# Substitutions in a minibinder against a bacterial target

The target is a bacterial protein annotated as "Signal peptide prediction".

Target sequence: MKPVTVFRYLWALPNSSIGLLLLVPAVLSDGRIRLVDGVLEISGKAAAWVLERIPFVGPADALTLGHVVLGRSEEILQQWRSHEQVHVRQYERWGPFFIPAYAFSSLYARMKGRDGYFGNRFETEAFMSEKDIIT

Starting binder sequence: QSYPGLGLSKKEQKKLLKDLANGDEPLSPETVKKVIDYMKALYKYAKEKGASKALLARSKRAIKAFEKNPNDPEYQVSAAFILKDLIDFKDSQ

Folding the sequences together gives this model.
């Protein structure tokens, strides 16, 4: 494993550890766990329970926490994989500061009269990077 | 059952998606209205057919954002993704 890859995992580790809290509930509830491009994807009832209860964000189909991605099902994880992988790279860049930076970007968008999610710079980066999938 | 406004062909759907995903170009007012009307019809259909809370919430936000700033390139791209998701939901029914 390259030294820079070790650093990216360590830099995002505080956020990844939150996501890893779901490993035990996922196993106990017959959830699915898959490793895709260095990212741990978790789906099933435990992941769905969290995804319905994201504070301030509301219900979601997928959520990235460092190098862990939660999805409602394997099909939804596949649908959102490209998008959530952009968030993984954002966690690798921002480390423990990503969640505060994401929050400020949503606040800034709302202050400018834009939508807090679709006007968020991190979400814009993810959607813009994958727009060729549509065409 | 009848769902007015859902009658766009696959060719028309693909053209709208392409126009939106090219978010660097202003859309004509006619195209903007067509996109908004179609997304709202698809949203109503999805809501009546029990689409997930996540899809409905995202769709409502994207439609509102696009209505407010239809020539914002970022909102055009997000509208394209939401339009595709709503079309895929309809096709799955």
């Amino acid at each position: 494993m390259k030294p820079v890859t070790v650093f990216r995992y360590l830099w995002a580790l505080p956020n990844s550890s939150i996501g890893l809290l779901l490993l035990v509930p996922a196993v106990l509830s017959d959830g699915r766990i898959r490793l895709v491009d260095g990212v741990l994807e978790i789906s099933g009832k435990a992941a769905a329970w969290v995804l319905e209860r994201i504070p301030f964000v509301g219900p979601a189909d997928a959520l990235t926490l460092g190098h862990v991605v939660l999805g409602r099902s394997e099909e939804i994880l596949q649908q959102w994989r490209s998008h959530e992988q952009v968030h993984v790279r954002q966690y690798e860049r921002w480390g423990p500061f990503f969640i505060p930076a994401y929050a400020f970007s949503s606040l800034y968008a709302r202050m400018k009269g834009r939508d807090g999610y679709f006007g968020n710079r991190f979400e814009t980066e993810a959607f813009m990077s994958e727009k060729d999938i549509i065409t | 059952q009848s769902y007015p406004g859902l009658g766009l062909s696959k060719k028309e759907q693909k053209k709208l998606l392409k126009d939106l995903a090219n978010g660097d170009e202003p859309l004509s007012p006619e195209t903007v209205k067509k996109v908004i009307d179609y997304m709202k019809a698809l949203y109503k259909y999805a809501k009546e057919k029990g689409a997930s809370k996540a899809l409905l919430a995202r769709s409502k936000r994207a439609i509102k954002a696009f209505e407010k700033n239809p020539n914002d390139p970022e909102y055009q791209v997000s509208a394209a993704f939401i339009l595709k998701d709503l079309i895929d939901f309809k096709d799955s029914q």

All structures and binding outcomes here are computed predictions, not measurements.

## Round 1

The K53R/D72Q variant is predicted to show weaker binding than the working design, initially the starting sequence. Binder Arg53 gains a salt bridge to target Glu52, but binder positions 72 and 74 both lose theirs to target Arg114, which may outweigh the gain.

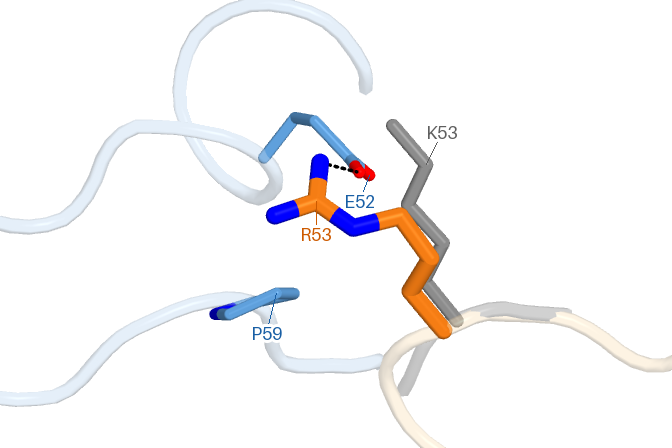
K53R beside target Glu52 and Pro59, with the old side chain gray, the new one orange and target residues blue. The close-ups each come from a single predicted structure, whose polar contacts are dashed; the text follows the consensus of the predictions, so the two can differ.

## Round 2

With R58W and V77F, the binder is predicted to bind far more weakly. Binder Arg58 ordinarily pairs with target Asp61, while binder Val77 rests against target Phe127, Met128 and Lys131. Aromatic rings may crowd these sites, but the variant cannot be placed reliably.

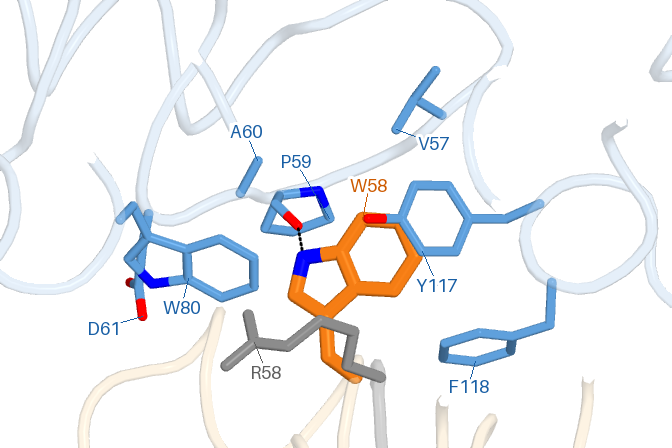
R58W among target Asp61, Trp80, Tyr117 and Phe118.

## Round 3

Following K68S and D72E, the target is expected to be bound much less well. Binder Glu72 keeps the salt bridge to target Arg114, whereas the short serine loses lysine's hydrogen bond to the target Gly113 backbone. Binder Arg58 also leaves target Phe118. Either substitution could be responsible.

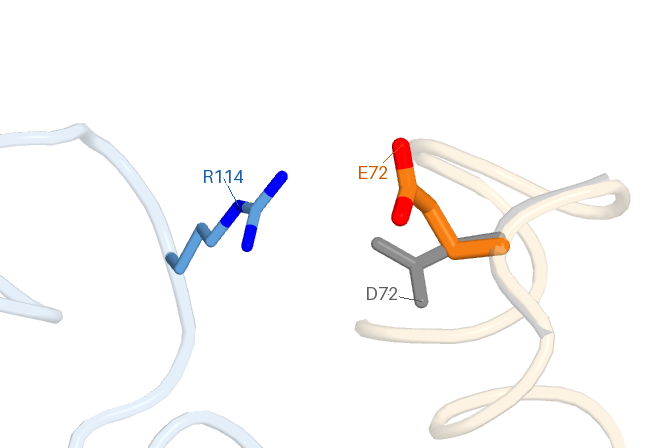
D72E beside target Arg114.

## Round 4

The L55M/F81R variant is predicted to show stronger binding, and both substitutions carry forward. In the binder's fourth helix, Arg81 retains packing against target Phe127 and Ile134 while adding a salt bridge to Glu130 and a hydrogen bond to the Gln79 backbone. Its aliphatic stem and charged tip seem suited to this mixed surface. Binder position 55 still only grazes target Asp61, although its contribution cannot be separated.

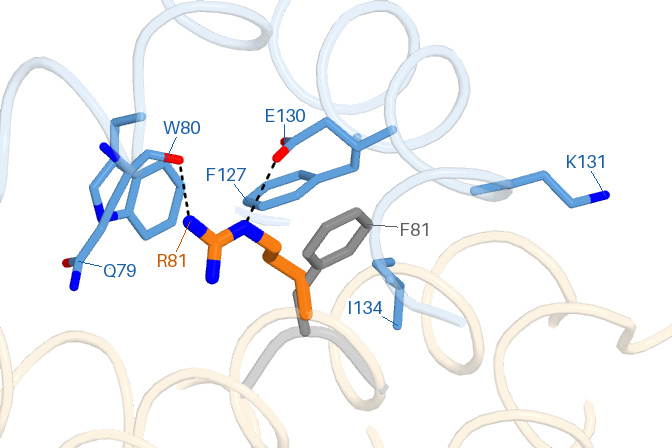
F81R among target Gln79, Trp80, Phe127, Glu130 and Ile134.

## Round 5

With A21I and A54G, the binder is predicted to bind more strongly and becomes the working design. The larger Ile21, in its first helix, packs against target Ile134 and Thr135. In its third helix, Gly54 gives up packing on target Pro59 through Asp61, perhaps making room for the new hydrogen bond from the binder Met55 backbone to target Asp61.

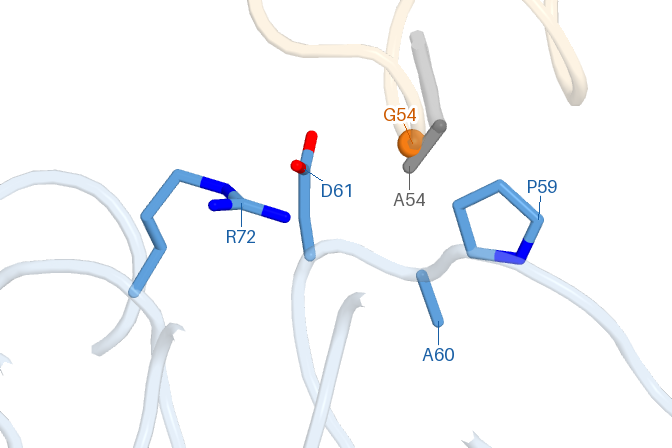
A54G near target Pro59, Ala60, Asp61 and Arg72.

## Round 6

Following E48A and R81F, the target is expected to be bound less well than by the working design. Binder position 48 has no lasting target contact in either form. The likelier cause is binder Phe81, which preserves packing but cannot form arginine's polar bonds to target Gln79 and Glu130.

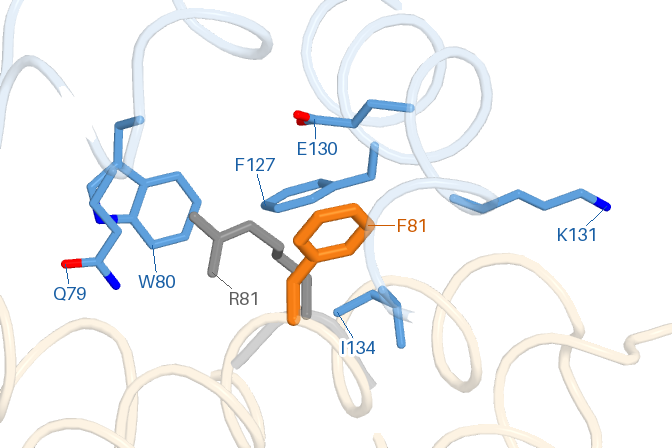
R81F among target Gln79, Phe127 and Glu130.

## Round 7

The S78A/R81F variant is expected to show weaker binding. Binder Ala78 sits against target Phe118 and Phe127 as serine does, so suspicion again falls on the lost bonds from binder Arg81 to target Gln79 and Glu130.

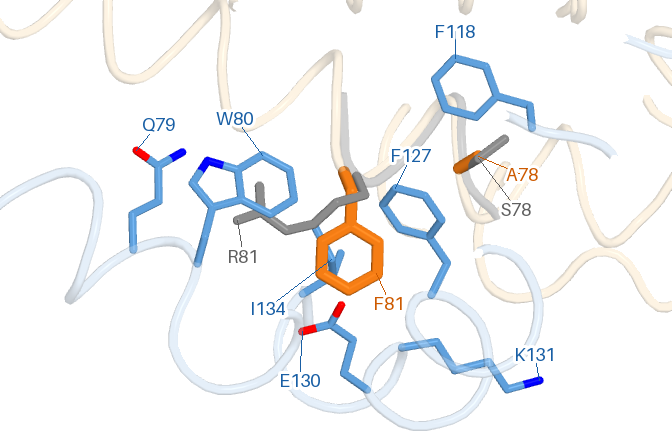
R81F and S78A near target Gln79, Phe118, Phe127 and Glu130.

## Round 8

With V77K and D85F, the binder is predicted to bind about as strongly as the working design, which is retained. Binder Lys77 loses valine's packing on target Phe127 and Lys131, while binder Phe85 keeps contact with target Trp80 and adds Ile76. These changes may offset each other.

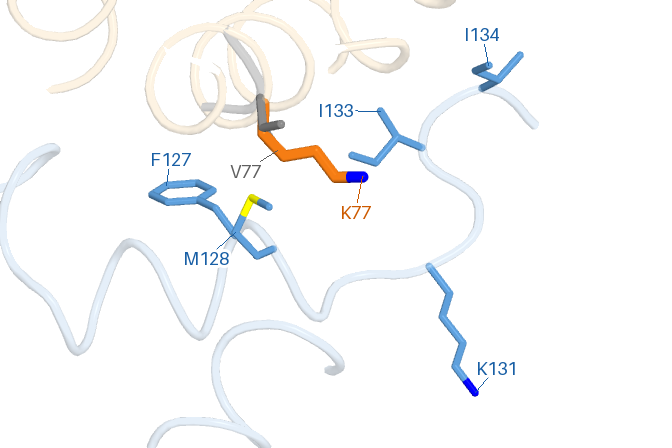
V77K near target Phe127, Met128 and Lys131.

## Round 9

Following I21V, S52T, E74A and R81F, predicted binding is much weaker. Binder Thr52 preserves serine's contacts, and Val21 trades target Thr135 for Lys131. Binder Ala74 and Phe81 forfeit salt bridges to target Arg114 and Glu130, respectively, a double loss that plausibly explains the decline.

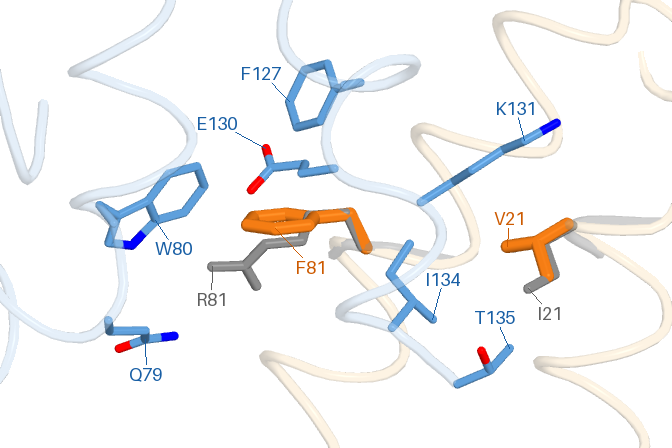
R81F and I21V near target Glu130, Lys131, Ile134 and Thr135.

## Round 10

The K18S/E74Q/R81K/K84E variant is expected to show far weaker binding. Binder Lys81 keeps arginine's polar bonds, but binder positions 17, 81 and 84 stop packing against target Ile134. Binder Gln74 offers target Arg114 a hydrogen bond in place of a salt bridge, and the serine loses only a marginal contact. Both packing and charge pairing may matter.

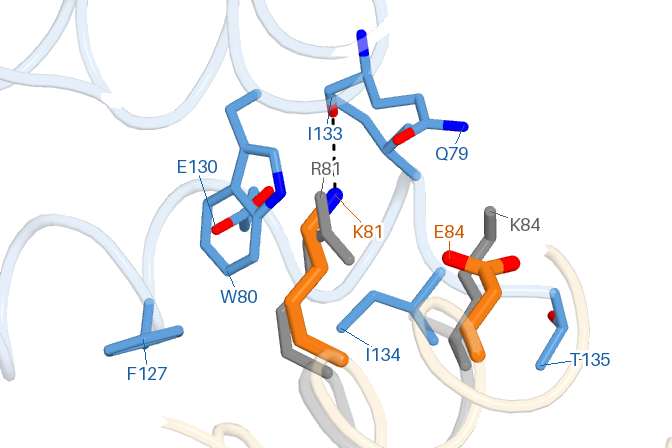
R81K and K84E near target Gln79, Glu130 and Ile134.

## Round 11

With M55F and S78T, the binder is predicted to bind far more weakly. Both positions keep their contacts, leaving no direct explanation. Added bulk may shift the binder, since its Leu17, Val77 and Asp85 lose packing on target Ile134, Phe127 and Trp80, respectively.

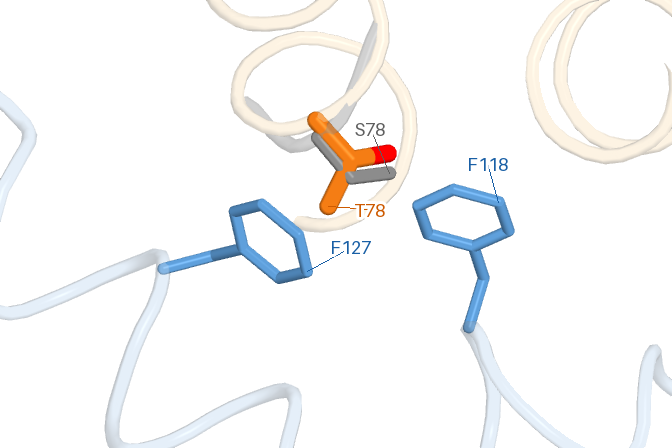
S78T beside target Phe118 and Phe127.

## Round 12

Following M55G and R81E, the target is expected to be bound much less well, and no dependable binding geometry emerges. Binder Glu81 would plausibly repel target Glu130, arginine's former partner, while glycine may destabilize the binder's third helix.

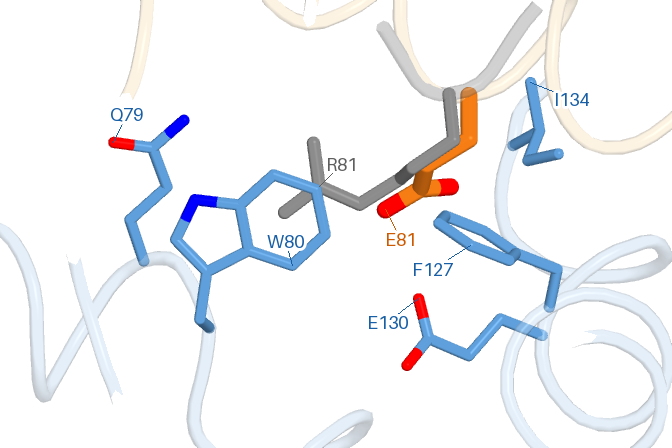
R81E near target Gln79, Trp80 and Glu130.

## Round 13

The R58M/D72H/Y75R/R81M variant is predicted to show far weaker binding. Binder His72 and Met81 lose the salt bridges to target Arg114 and Glu130. Binder Met58 leaves target Phe118, and binder Arg75 loses tyrosine's contacts with target Arg114 and Asp115. No single loss can be assigned the effect.

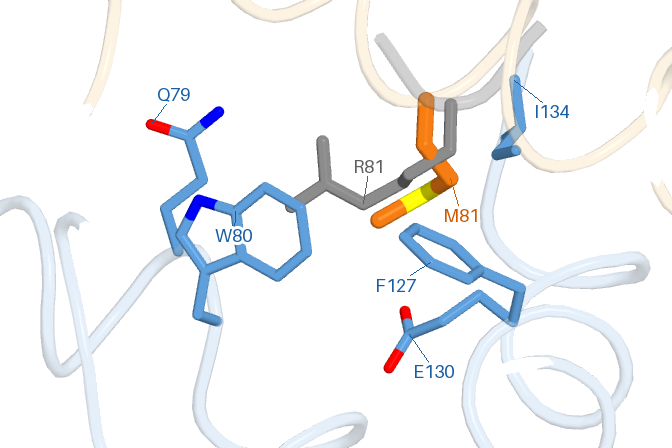
R81M among target Trp80, Phe127, Glu130 and Ile134.

## Round 14

With S52V and S78A, the binder is predicted to bind more weakly. Its Ala78 maintains packing on target Phe118 and Phe127. Val52, in a binder loop, lacks the hydroxyl that bonds to target Asp61 and also loses contact with target Arg72, making it the likelier cause.

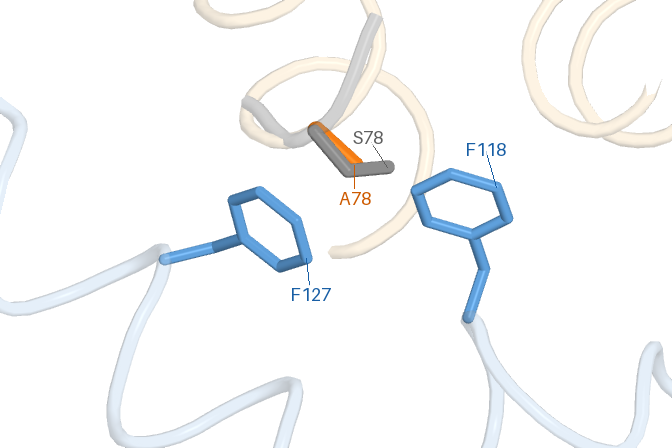
S78A beside target Phe118 and Phe127.

## Round 15

Following I21A, A57K, E74D and S78A, predicted binding is about the same, and the working design stands. Binder Asp74 and Ala78 preserve their predecessors' contacts. Binder Ala21 loses packing on target Ile134 and Thr135, perhaps offset by new hydrogen bonds from its backbone to target Lys131 and from binder Lys57 to the target Val57 backbone.

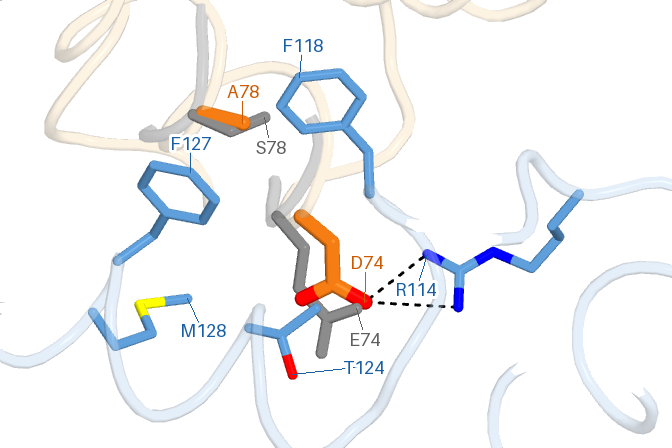
E74D and S78A near target Arg114, Phe118, Thr124 and Phe127.

## Round 16

The E25K/K53D/M55K/E74D variant is expected to show stronger binding, and all four substitutions carry forward. Binder Asp53 still touches target Pro59, and binder Asp74 still pairs with target Arg114. Binder Lys25 makes no lasting contact, and Lys55 loses the backbone bond to target Asp61. These contacts do not explain the gain, although new hydrogen bonds from binder Arg58 and Asp85 to target Tyr117 and Trp80 may contribute.

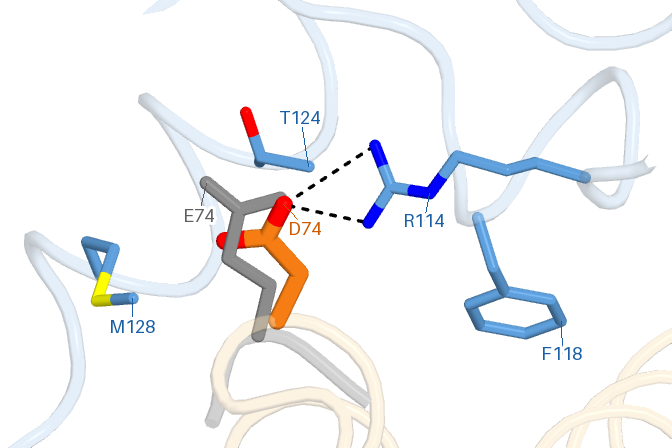
E74D near target Arg114 and Thr124.

## Round 17

With I21V and K55F, the binder is predicted to bind more weakly than the new working design. Both positions retain their partners, so the cause is unclear. It may be indirect, as binder Arg81 and Lys84 lose packing against target Glu130 and Ile133, respectively.

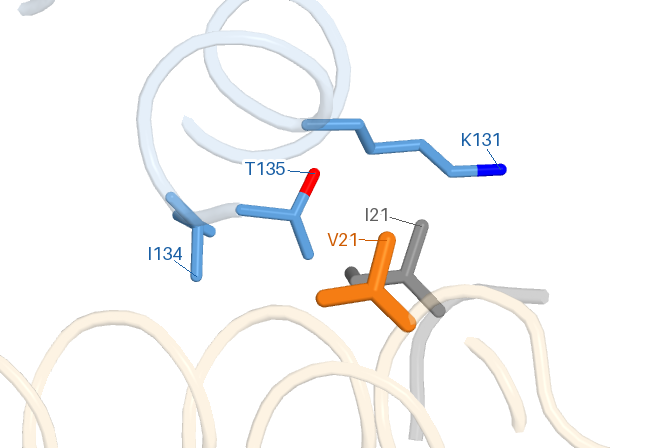
I21V beside target Lys131, Ile134 and Thr135.

## Round 18

Following K55M and R81F, the target is expected to be bound less well. Binder Met55 restores its backbone bond to target Asp61, but this apparently cannot compensate for losing the bonds from binder Arg81 to target Gln79 and Glu130, along with nearby packing.

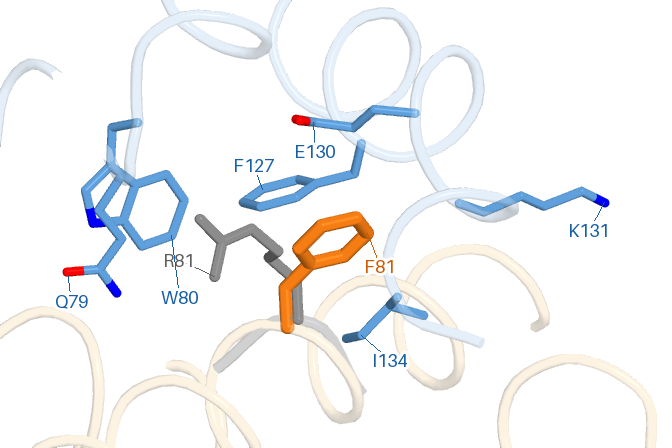
R81F among target Gln79, Trp80, Phe127 and Glu130.

## Round 19

The R61Y/A65M/D74S/A80L variant is predicted to show far weaker binding, and its placement is uncertain. It removes the charges through which binder Arg61 and Asp74 pair with target Asp115 and Arg114. Enlarging the two alanines may also crowd target Asp115 and Ile134.

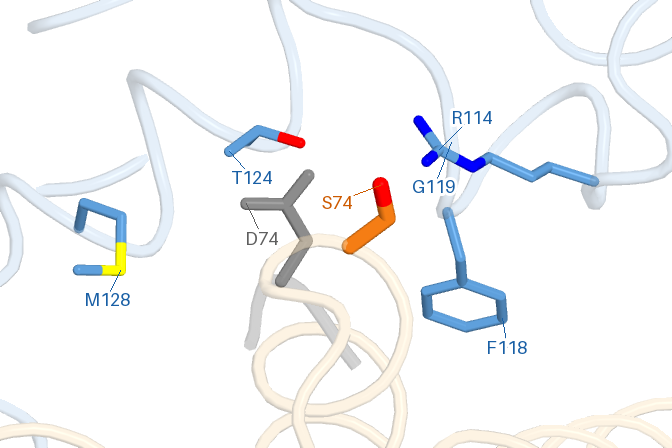
D74S near target Arg114, Phe118 and Thr124.

## Final design and target preferences

The best design comes from round 16 and is predicted to bind far more strongly than the start. It carries A21I, E25K, K53D, A54G, L55K, E74D and F81R.

Final binder sequence: QSYPGLGLSKKEQKKLLKDLINGDKPLSPETVKKVIDYMKALYKYAKEKGASDGKLARSKRAIKAFEKNPNDPDYQVSAARILKDLIDFKDSQ

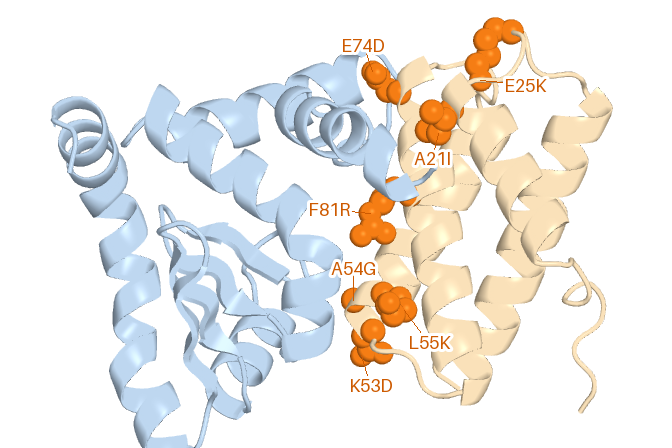
The final complex, with the target pale blue, the binder pale orange and side chains that differ from the start as orange spheres.

The predictions favor hydrophobic packing bordered by complementary charges, carried mainly by the binder's third and fourth helices. Because substitutions always come in groups, individual preferences remain inferences. The best supported is arginine at binder position 81, which combines packing on target Trp80, Phe127 and Ile134 with polar bonds to Gln79 and Glu130. Target Arg114 appears best met by binder Asp72 and either acidic residue at 74.

The favored binders also retain Arg58, Arg61, Lys68 and Tyr75 along the target's Gly113 to Phe118 loop. They have compact side chains at 77 and 78, a hydroxyl at 52 for target Asp61, and Ile21 against target Ile134, although alternatives at 21 and 77 are tolerated in some combinations. The predictions argue against replacing binder Arg81, neutralizing positions 72 or 74, or introducing bulkier hydrophobic groups at 58, 77, 78 or 80.